A binder for this site on cytidine deaminase has to cover a helix whose leucine and alanines lie among charged side chains, while also meeting a neighboring strand and loop. Burying nonpolar surface helps only if the polar groups buried with it find partners. The structures and binding outcomes described here all come from computed models, not measurements.

Target sequence: MAETEPAETASDEELLELARAARTGAYAPYSSFRVGAALGTADGRVFTGANVENASMPAGVCAERVAVPQAIMAGATELMVIAVAGDGDGPCLPCGICRQVLYEFSPALRVLATGVSGATAEFVLEHDLLPNAFGPADLR

Starting nanobody: EVKLVESGGGLVQPGGSLRLSCAASGSDFSVPIMGWYRQTPGKQRDLVADISIGGNTDYGDSVKGRFTISRDNTKNTVYLQMNSLKPEDTAVYYCYGIYSGRGIYWGQGTQVTVSS

Predicted structure:
Amino acid sequence: MAETEPAETASDEELLELARAARTGAYAPYSSFRVGAALGTADGRVFTGANVENASMPAGVCAERVAVPQAIMAGATELMVIAVAGDGDGPCLPCGICRQVLYEFSPALRVLATGVSGATAEFVLEHDLLPNAFGPADLR
Amino acid sequence: EVKLVESGGGLVQPGGSLRLSCAASGSDFSVPIMGWYRQTPGKQRDLVADISIGGNTDYGDSVKGRFTISRDNTKNTVYLQMNSLKPEDTAVYYCYGIYSGRGIYWGQGTQVTVSS
Repeated sequence: MAETEPAETASDEELLELARAARTGAYAPYSSFRVGAALGTADGRVFTGANVENASMPAGVCAERVAVPQAIMAGATELMVIAVAGDGDGPCLPCGICRQVLYEFSPALRVLATGVSGATAEFVLEHDLLPNAFGPADLR
Repeated sequence: EVKLVESGGGLVQPGGSLRLSCAASGSDFSVPIMGWYRQTPGKQRDLVADISIGGNTDYGDSVKGRFTISRDNTKNTVYLQMNSLKPEDTAVYYCYGIYSGRGIYWGQGTQVTVSS
């Protein structure tokens, strides 16, 4: 058994804190609205992201869409929970594009949403945020 | 493995200044986000400040204008200059670092006491 510093165990609160802190990495000169995300995968790793805006707004990338590709490219493809923290007062929900991106990999994903007030909300993606979604099974 | 070591805490009179340092070791790359939280007994942890590798900063409302965070990416070290200290700033200050794919790392904390 290796002697180490206490390792993070990705509790819901730890993921929310990671999402809040990830906002500092955002590039949001156009909206001044930062979003951070912390994506927990089944192997215990946590991947973070923050929004990266673009002058051509459709080219912007949401925090969730920064975090997911990192996990996939690292081989951590089973997504368990994502925390999303925005600069608004209340819980920051994923946008529709991000819901579809998350659904591709984990319809049952737990989504934790928070904001600057500290209020939090919890959702299950396929039940609460994207019911009756089009997914991989529809393209067989 | 990333280890975080804080220094610079202590006792200071109201209106005084302190400078905290936190050095990250065991990383092949600069830690993308580093910063400080503080905790007063019986209260939740509060964000003090953090800074991205690119120099973007965030400050807690109660310290903005009084505290300044900076970093030296070649030393993987973050600094917190604390000016105009108040008794309300008394807390244990914890350094933290975020590395995507690894999670969050915490230091052991350093005590700052502001007392007349």

Residues are numbered sequentially along each chain, not by an antibody scheme. At the start, the nanobody's CDR3 loop meets the target's helix and strand, CDR2 lies by target T24, A26 and R34, and framework residue Y37 hydrogen-bonds to target E17. Every mutation is in the nanobody, and each design is built on and compared with the best design so far.

## Histidine in CDR3

What does G103H do, given that this CDR3 glycine only grazes target L18 and V46? Predicted affinity falls sharply, and no reliable binding pose emerges. The loop may lack room for a side chain here, or need a backbone shape that glycine adopts easily.

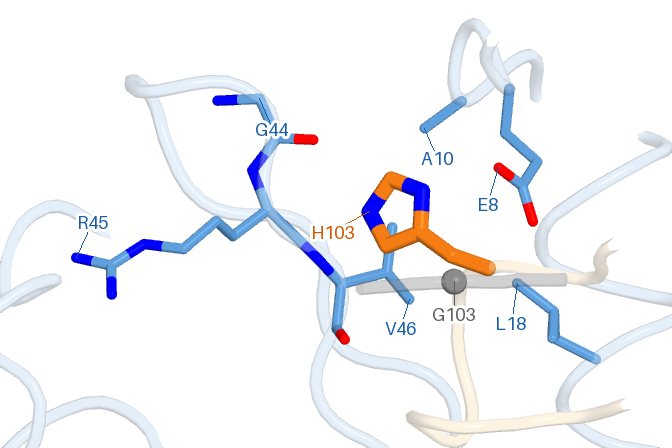
G103H is overlaid on the earlier pose near target L18 and V46, with the old residue gray, the new one orange and target residues blue. Here and below, any dashes link polar atoms that lie close in one sampled model; some don't hold up in repeat predictions, and the text doesn't count them.

## Changes in two loops

In CDR2, I51 brushes target T24 and D58 forms a salt bridge with target R34, while CDR3's I104 packs against target L18. How does I51V/D58N/I104G fare?

Predicted affinity is about unchanged, and the starting design stays. The salt bridge, the L18 packing and two hydrogen bonds disappear, but the pose shifts, bringing nanobody I33 against target T24 and nanobody Y105 against target P6. These contacts may offset the losses.

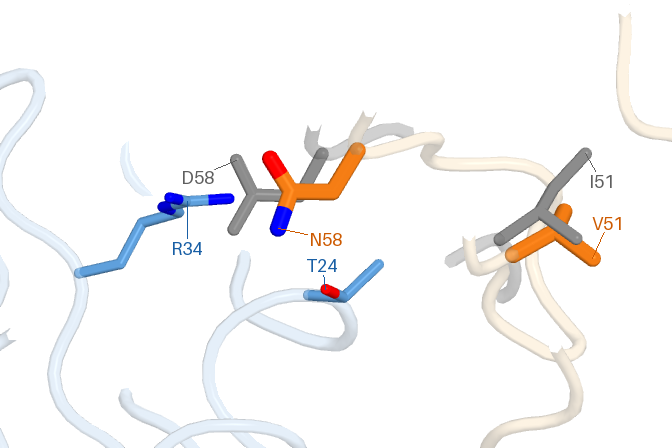
D58N and I51V are shown with target T24 and R34.

## A ring at 104

What happens when I104F puts an aromatic ring in place of the isoleucine resting on target L18? The design outperforms in silico and becomes the best design so far. F104 keeps the L18 contact and adds target E14 and E17, probably because its broad ring covers the glutamates' carbon stems as well as the leucine.

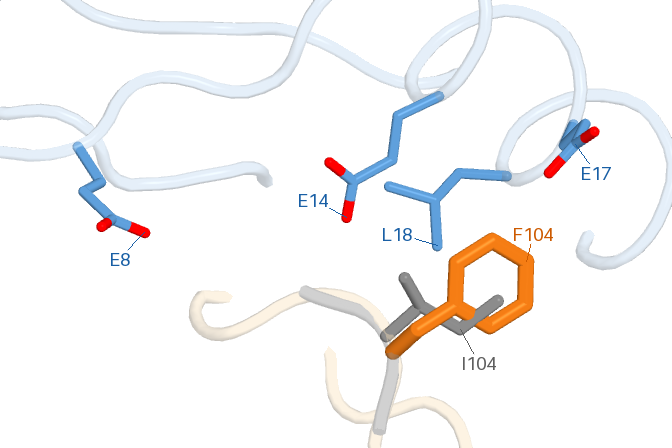
I104F is shown with target E8, E14, E17 and L18.

## Proline, glutamine and tyrosine

In CDR2, S52 lies against target T24 and N56 hydrogen-bonds to the backbone of target A26. CDR3's S100 hydrogen-bonds to target Q70 and the backbone of target T48. What follows from S52P/N56Q/S100Y?

The combination is expected to reduce affinity greatly, and the model finds no convincing pose. Larger side chains may overshoot these short-range hydrogen bonds, and proline may distort CDR2, but the effects cannot be separated.

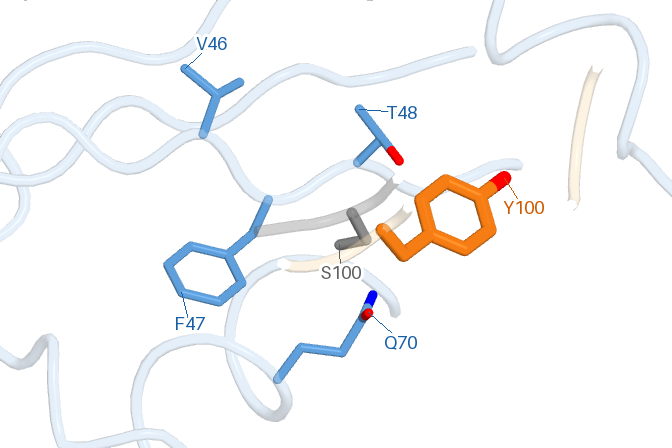
S100Y is overlaid on the earlier pose near target V46, F47, T48 and Q70.

## Threonine, leucine and alanine

CDR2's D50 packs against target T24 and hydrogen-bonds to it. In CDR3, Y99 skims target V46, and G103 skims target L18 and V46. How does D50T/Y99L/G103A compare?

It underperforms badly in silico, with no dependable pose. Losing G103 is a plausible cause given the histidine result, though either of the other mutations could contribute.

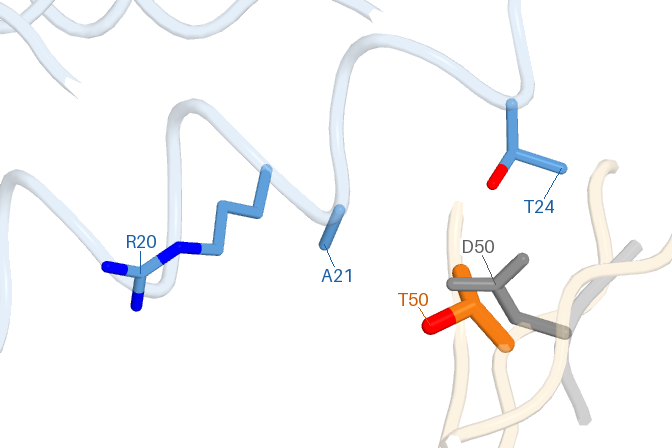
D50T is shown with target R20, A21 and T24.

## Two polar substitutions

N56 bonds to the backbone of target A26, while G103 lies lightly against target L18 and V46. What is the effect of N56T/G103Q?

Predicted affinity drops steeply, and the pose is uncertain. Replacing the glycine may again be enough, so this says little about threonine at 56.

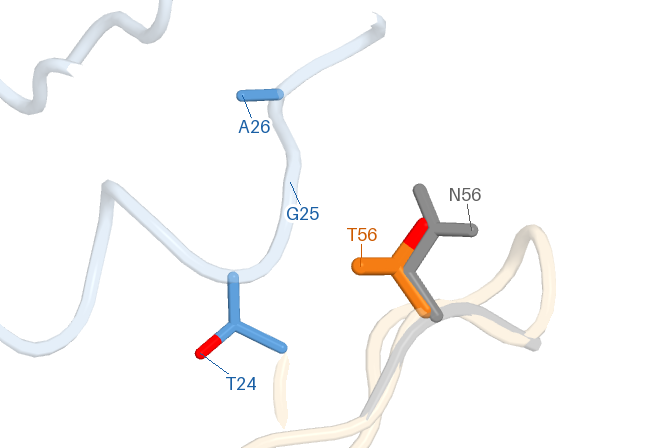
N56T is overlaid on the earlier pose near target T24, G25 and A26.

## Serine and isoleucine

What does D58S/G101I do, when D58 pairs with target R34 and CDR3's G101 makes a backbone-to-backbone hydrogen bond with target V46? A large loss of affinity is predicted, with no trustworthy pose. Serine cannot form the salt bridge, and a branched side chain at 101 may keep the loop from approaching the strand.

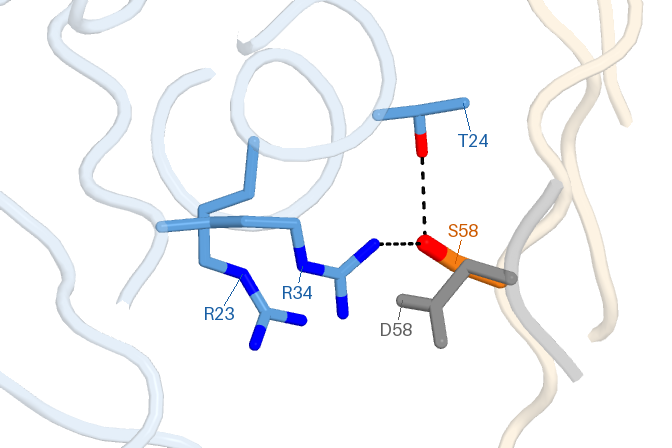
D58S is shown with target R23, T24 and R34.

## Two tryptophans and an aspartate

N56 and G101 bond to the backbones of target A26 and V46, respectively, and F104 covers target E14, E17 and L18. Where does N56D/G101W/F104W lead?

It falls far behind in silico and yields no credible pose. Tryptophan may crowd the strand at 101, and aspartate lacks asparagine's hydrogen-bond donor. The larger ring at 104 cannot be judged separately.

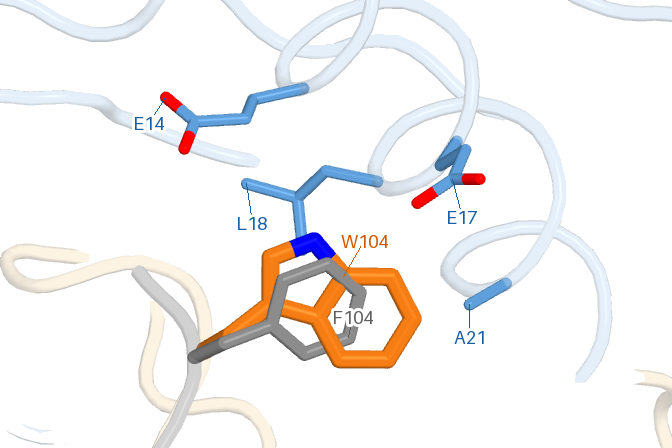
F104W is shown with target E14, E17, L18 and A21.

## Two charges and a tyrosine

CDR1's I33 starts out packed against target A22, N56 bonds to the backbone of target A26, and G103 grazes target L18 and V46. How does I33E/N56R/G103Y perform?

Modeled affinity falls a long way, and no pose is well supported. G103 is again a suspect, and placing a charge against the helix's alanines may add a penalty.

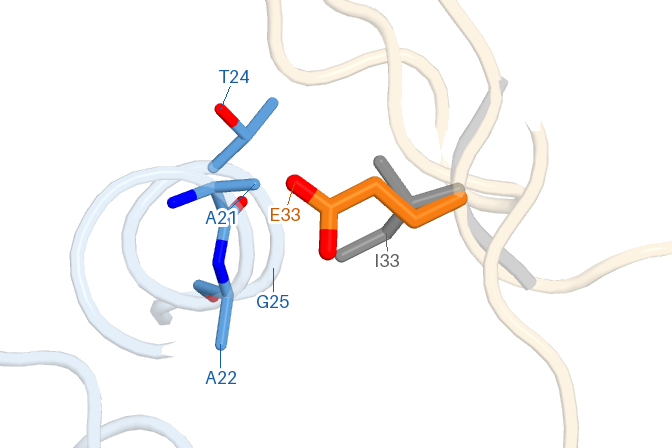
I33E is overlaid on the earlier pose near target A21, A22, T24 and G25.

## Neighbors in CDR3

I98 packs against target L18 and A21, whereas Y99 hardly reaches target V46. What comes of I98L/Y99R?

Predicted affinity rises, and both mutations join I104F in the best design so far. L98 packs against target A21 and A22, while R99 makes no lasting target contact. Nanobody D58 gains a salt bridge with target R20, and nanobody S100 now packs against target T48. Leucine's different branching may seat the interface better, but an indirect effect of arginine is also possible.

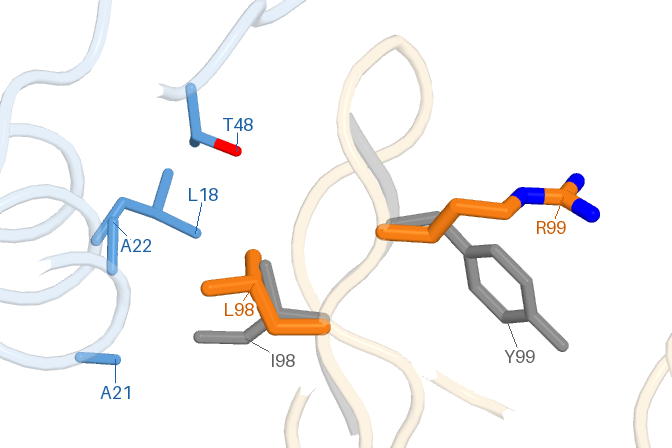
I98L and Y99R are shown with target L18, A21, A22 and T48.

## Serine at 101

What does G101S alone do to the glycine whose backbone bonds to target V46? It is expected to reduce affinity. S101 rests against target F47, but the V46 bond is gone, as is the packing of nanobody S100 on target T48. Even a small side chain seems to disturb the loop's fit against the strand.

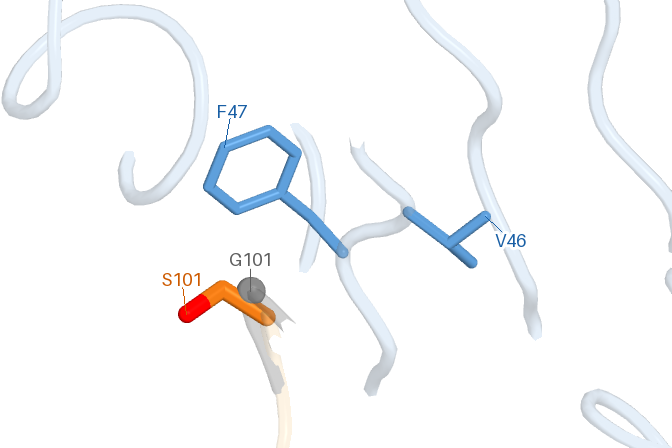
G101S is shown with target V46 and F47.

## Serine in CDR1, proline in CDR2

D28 has no persistent target contact, while N56 lies against target T24 and bonds to the backbone of target A26. How does D28S/N56P turn out?

The pair underperforms in silico. S28 likewise makes no stable contact, and P56 only brushes T24. Proline cannot donate a hydrogen bond, so losing the link to A26 is the likelier explanation.

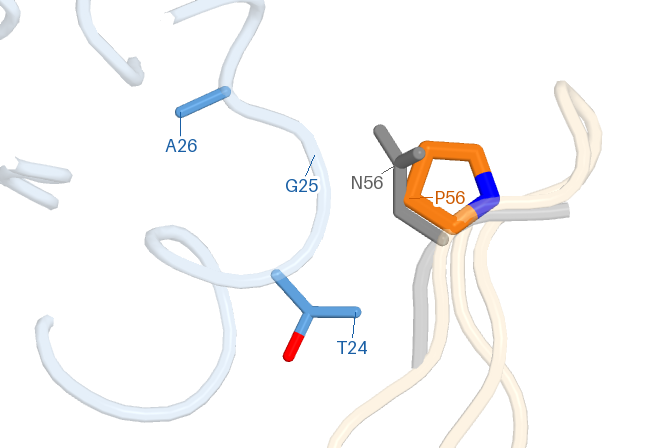
N56P is shown with target T24, G25 and A26.

## Arginine, phenylalanine and serine

I33 now sits loosely by target A21, T24 and G25. S100 bonds to target T48 and Q70, and G101 to target V46. What happens with I33R/S100F/G101S?

Predicted affinity plunges, leaving no reliable pose. G101S alone costs less, so the other mutations probably add to the loss. Phenylalanine, for example, has no hydroxyl to maintain serine's bonds.

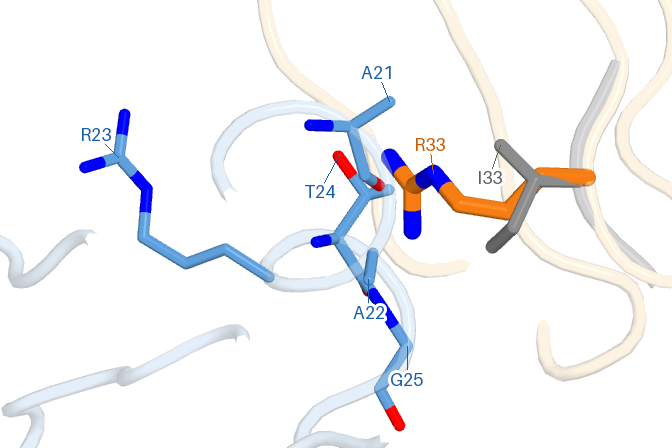
I33R is overlaid on the earlier pose near target residues A21 through G25.

## Valine at 102

What is the effect of R102V, which removes a CDR3 charge that only skims target V46? Predicted affinity holds about level, and the mutation is not kept. Valine also just skims V46, while nanobody L98 trades target A22 for target L18 and T48. The arginine's charge appears to contribute little.

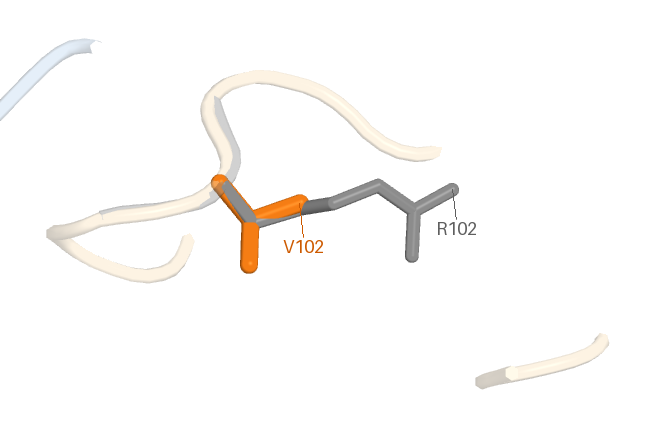
R102V is shown with no target residue close enough to draw.

## Alanine, arginine and glycine

S52 rests on target T24. CDR3's Y96 hydrogen-bonds to target R20 and packs against target A21, and S100 bonds to target T48 and Q70. How does S52A/Y96R/S100G compare?

It is expected to reduce affinity severely. A52 still packs against T24, R96 forms a salt bridge with target E17, and new hydrogen bonds appear elsewhere. However, G100 loses both of serine's bonds, and nanobody Y37 loses its bonds to target E17 and R20. The new contacts apparently cannot make up for these.

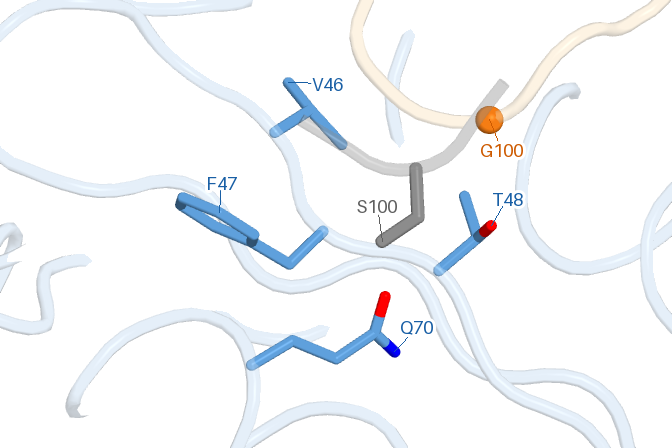
S100G is shown with target V46, F47, T48 and Q70.

## Three similar side chains

I33 grazes target A21, T24 and G25, D58 pairs with target R20 and R34, and Y96 contacts target R20 and A21. What does I33L/D58E/Y96F do?

The design underperforms heavily in silico, and its pose cannot be placed with confidence. Glutamate's extra length may misplace the charge, and phenylalanine lacks tyrosine's hydrogen-bonding hydroxyl, but no single cause is established.

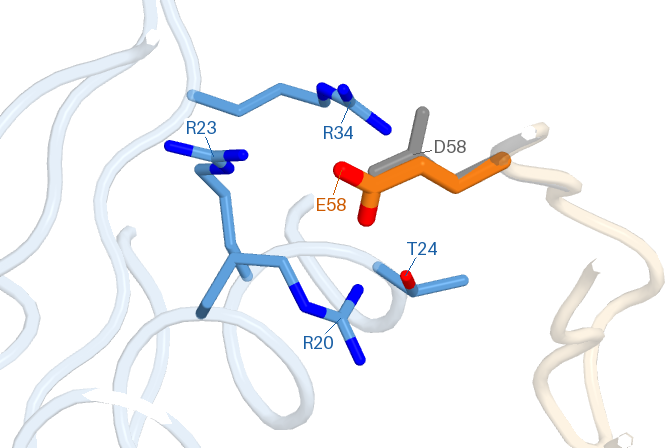
D58E is overlaid on the earlier pose near target R20, R23, T24 and R34.

## An amide at 58

D58 forms salt bridges with target R20 and R34. What happens when D58N keeps its shape but removes its charge?

Predicted affinity falls. N58 makes only glancing contacts, and nanobody Y37, L47 and D50 all lose their hold on target R20. The charge seems to organize this region. The level result for I51V/D58N/I104G may reflect its shifted pose and different background.

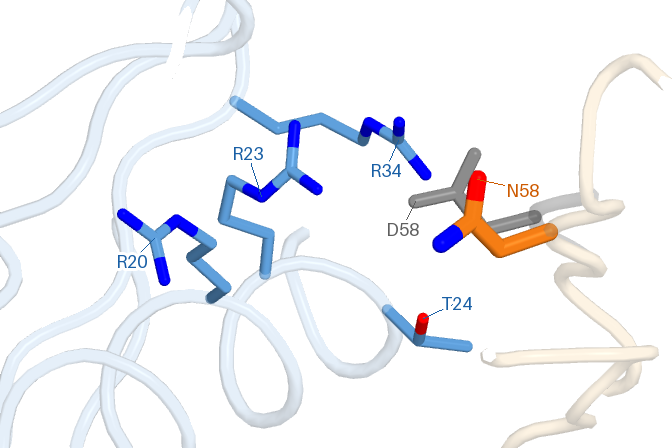
D58N is shown with target R20, R23, T24 and R34.

## A change in each loop

I33 lies loosely by target A21, T24 and G25. D50 forms a salt bridge with target R20 and bonds to target T24, and R102 skims target V46. How does I33Q/D50G/R102V fare?

The combination is expected to enhance affinity, and all three mutations are kept. Q33 hydrogen-bonds to the backbone of target A21 and packs against T24, while V102 adds a backbone bond to V46. Nanobody L98 gains packing on target L18 and T48, although G50 gives up aspartate's bonds and other contacts with R20 fade. R102V alone makes little difference, so the gain probably needs I33Q, D50G or both. Glycine may make room for the glutamine.

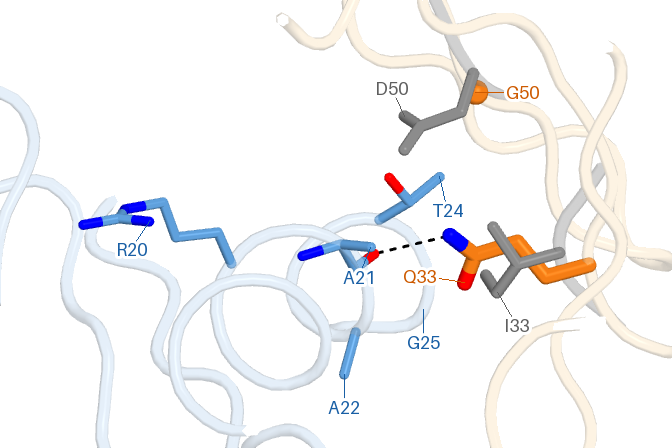
I33Q and D50G are shown with target R20, A21, A22, T24 and G25.

The best design overall carries I33Q/D50G/I98L/Y99R/R102V/I104F. It far outperforms the starting nanobody in silico, and its modeled interface is moderately confident.

Final sequence: EVKLVESGGGLVQPGGSLRLSCAASGSDFSVPQMGWYRQTPGKQRDLVAGISIGGNTDYGDSVKGRFTISRDNTKNTVYLQMNSLKPEDTAVYYCYGLRSGVGFYWGQGTQVTVSS

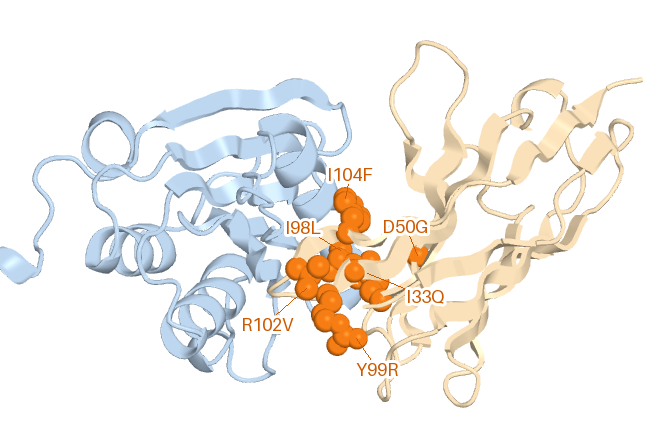
The final complex shows the target in pale blue and the nanobody in pale orange, with side chains that differ from the start as orange spheres.

The predictions favor nonpolar cover for the target's helix: an aromatic F104 over target E17, L18 and A21, and an aliphatic L98 against target L18, A21 and T48. Along the strand, they favor a compact CDR3, with S100 hydrogen-bonding to target T48 and Q70 and the backbones of G101 and V102 bonding to target V46.

Around this core, the favored design uses well-placed polar groups. The amides of Q33 and N56 reach the backbones of target A21 and A26, Y37's hydroxyl meets target E17, and D58's negative charge faces target R34. Glycine at 50 is favored only as part of a combination.

The clearest things to avoid, each supported by a single mutation, are replacing G101 or G103 and neutralizing D58. Every design that replaces N56, Y96 or S100 also loses predicted affinity, although those mutations always come with others.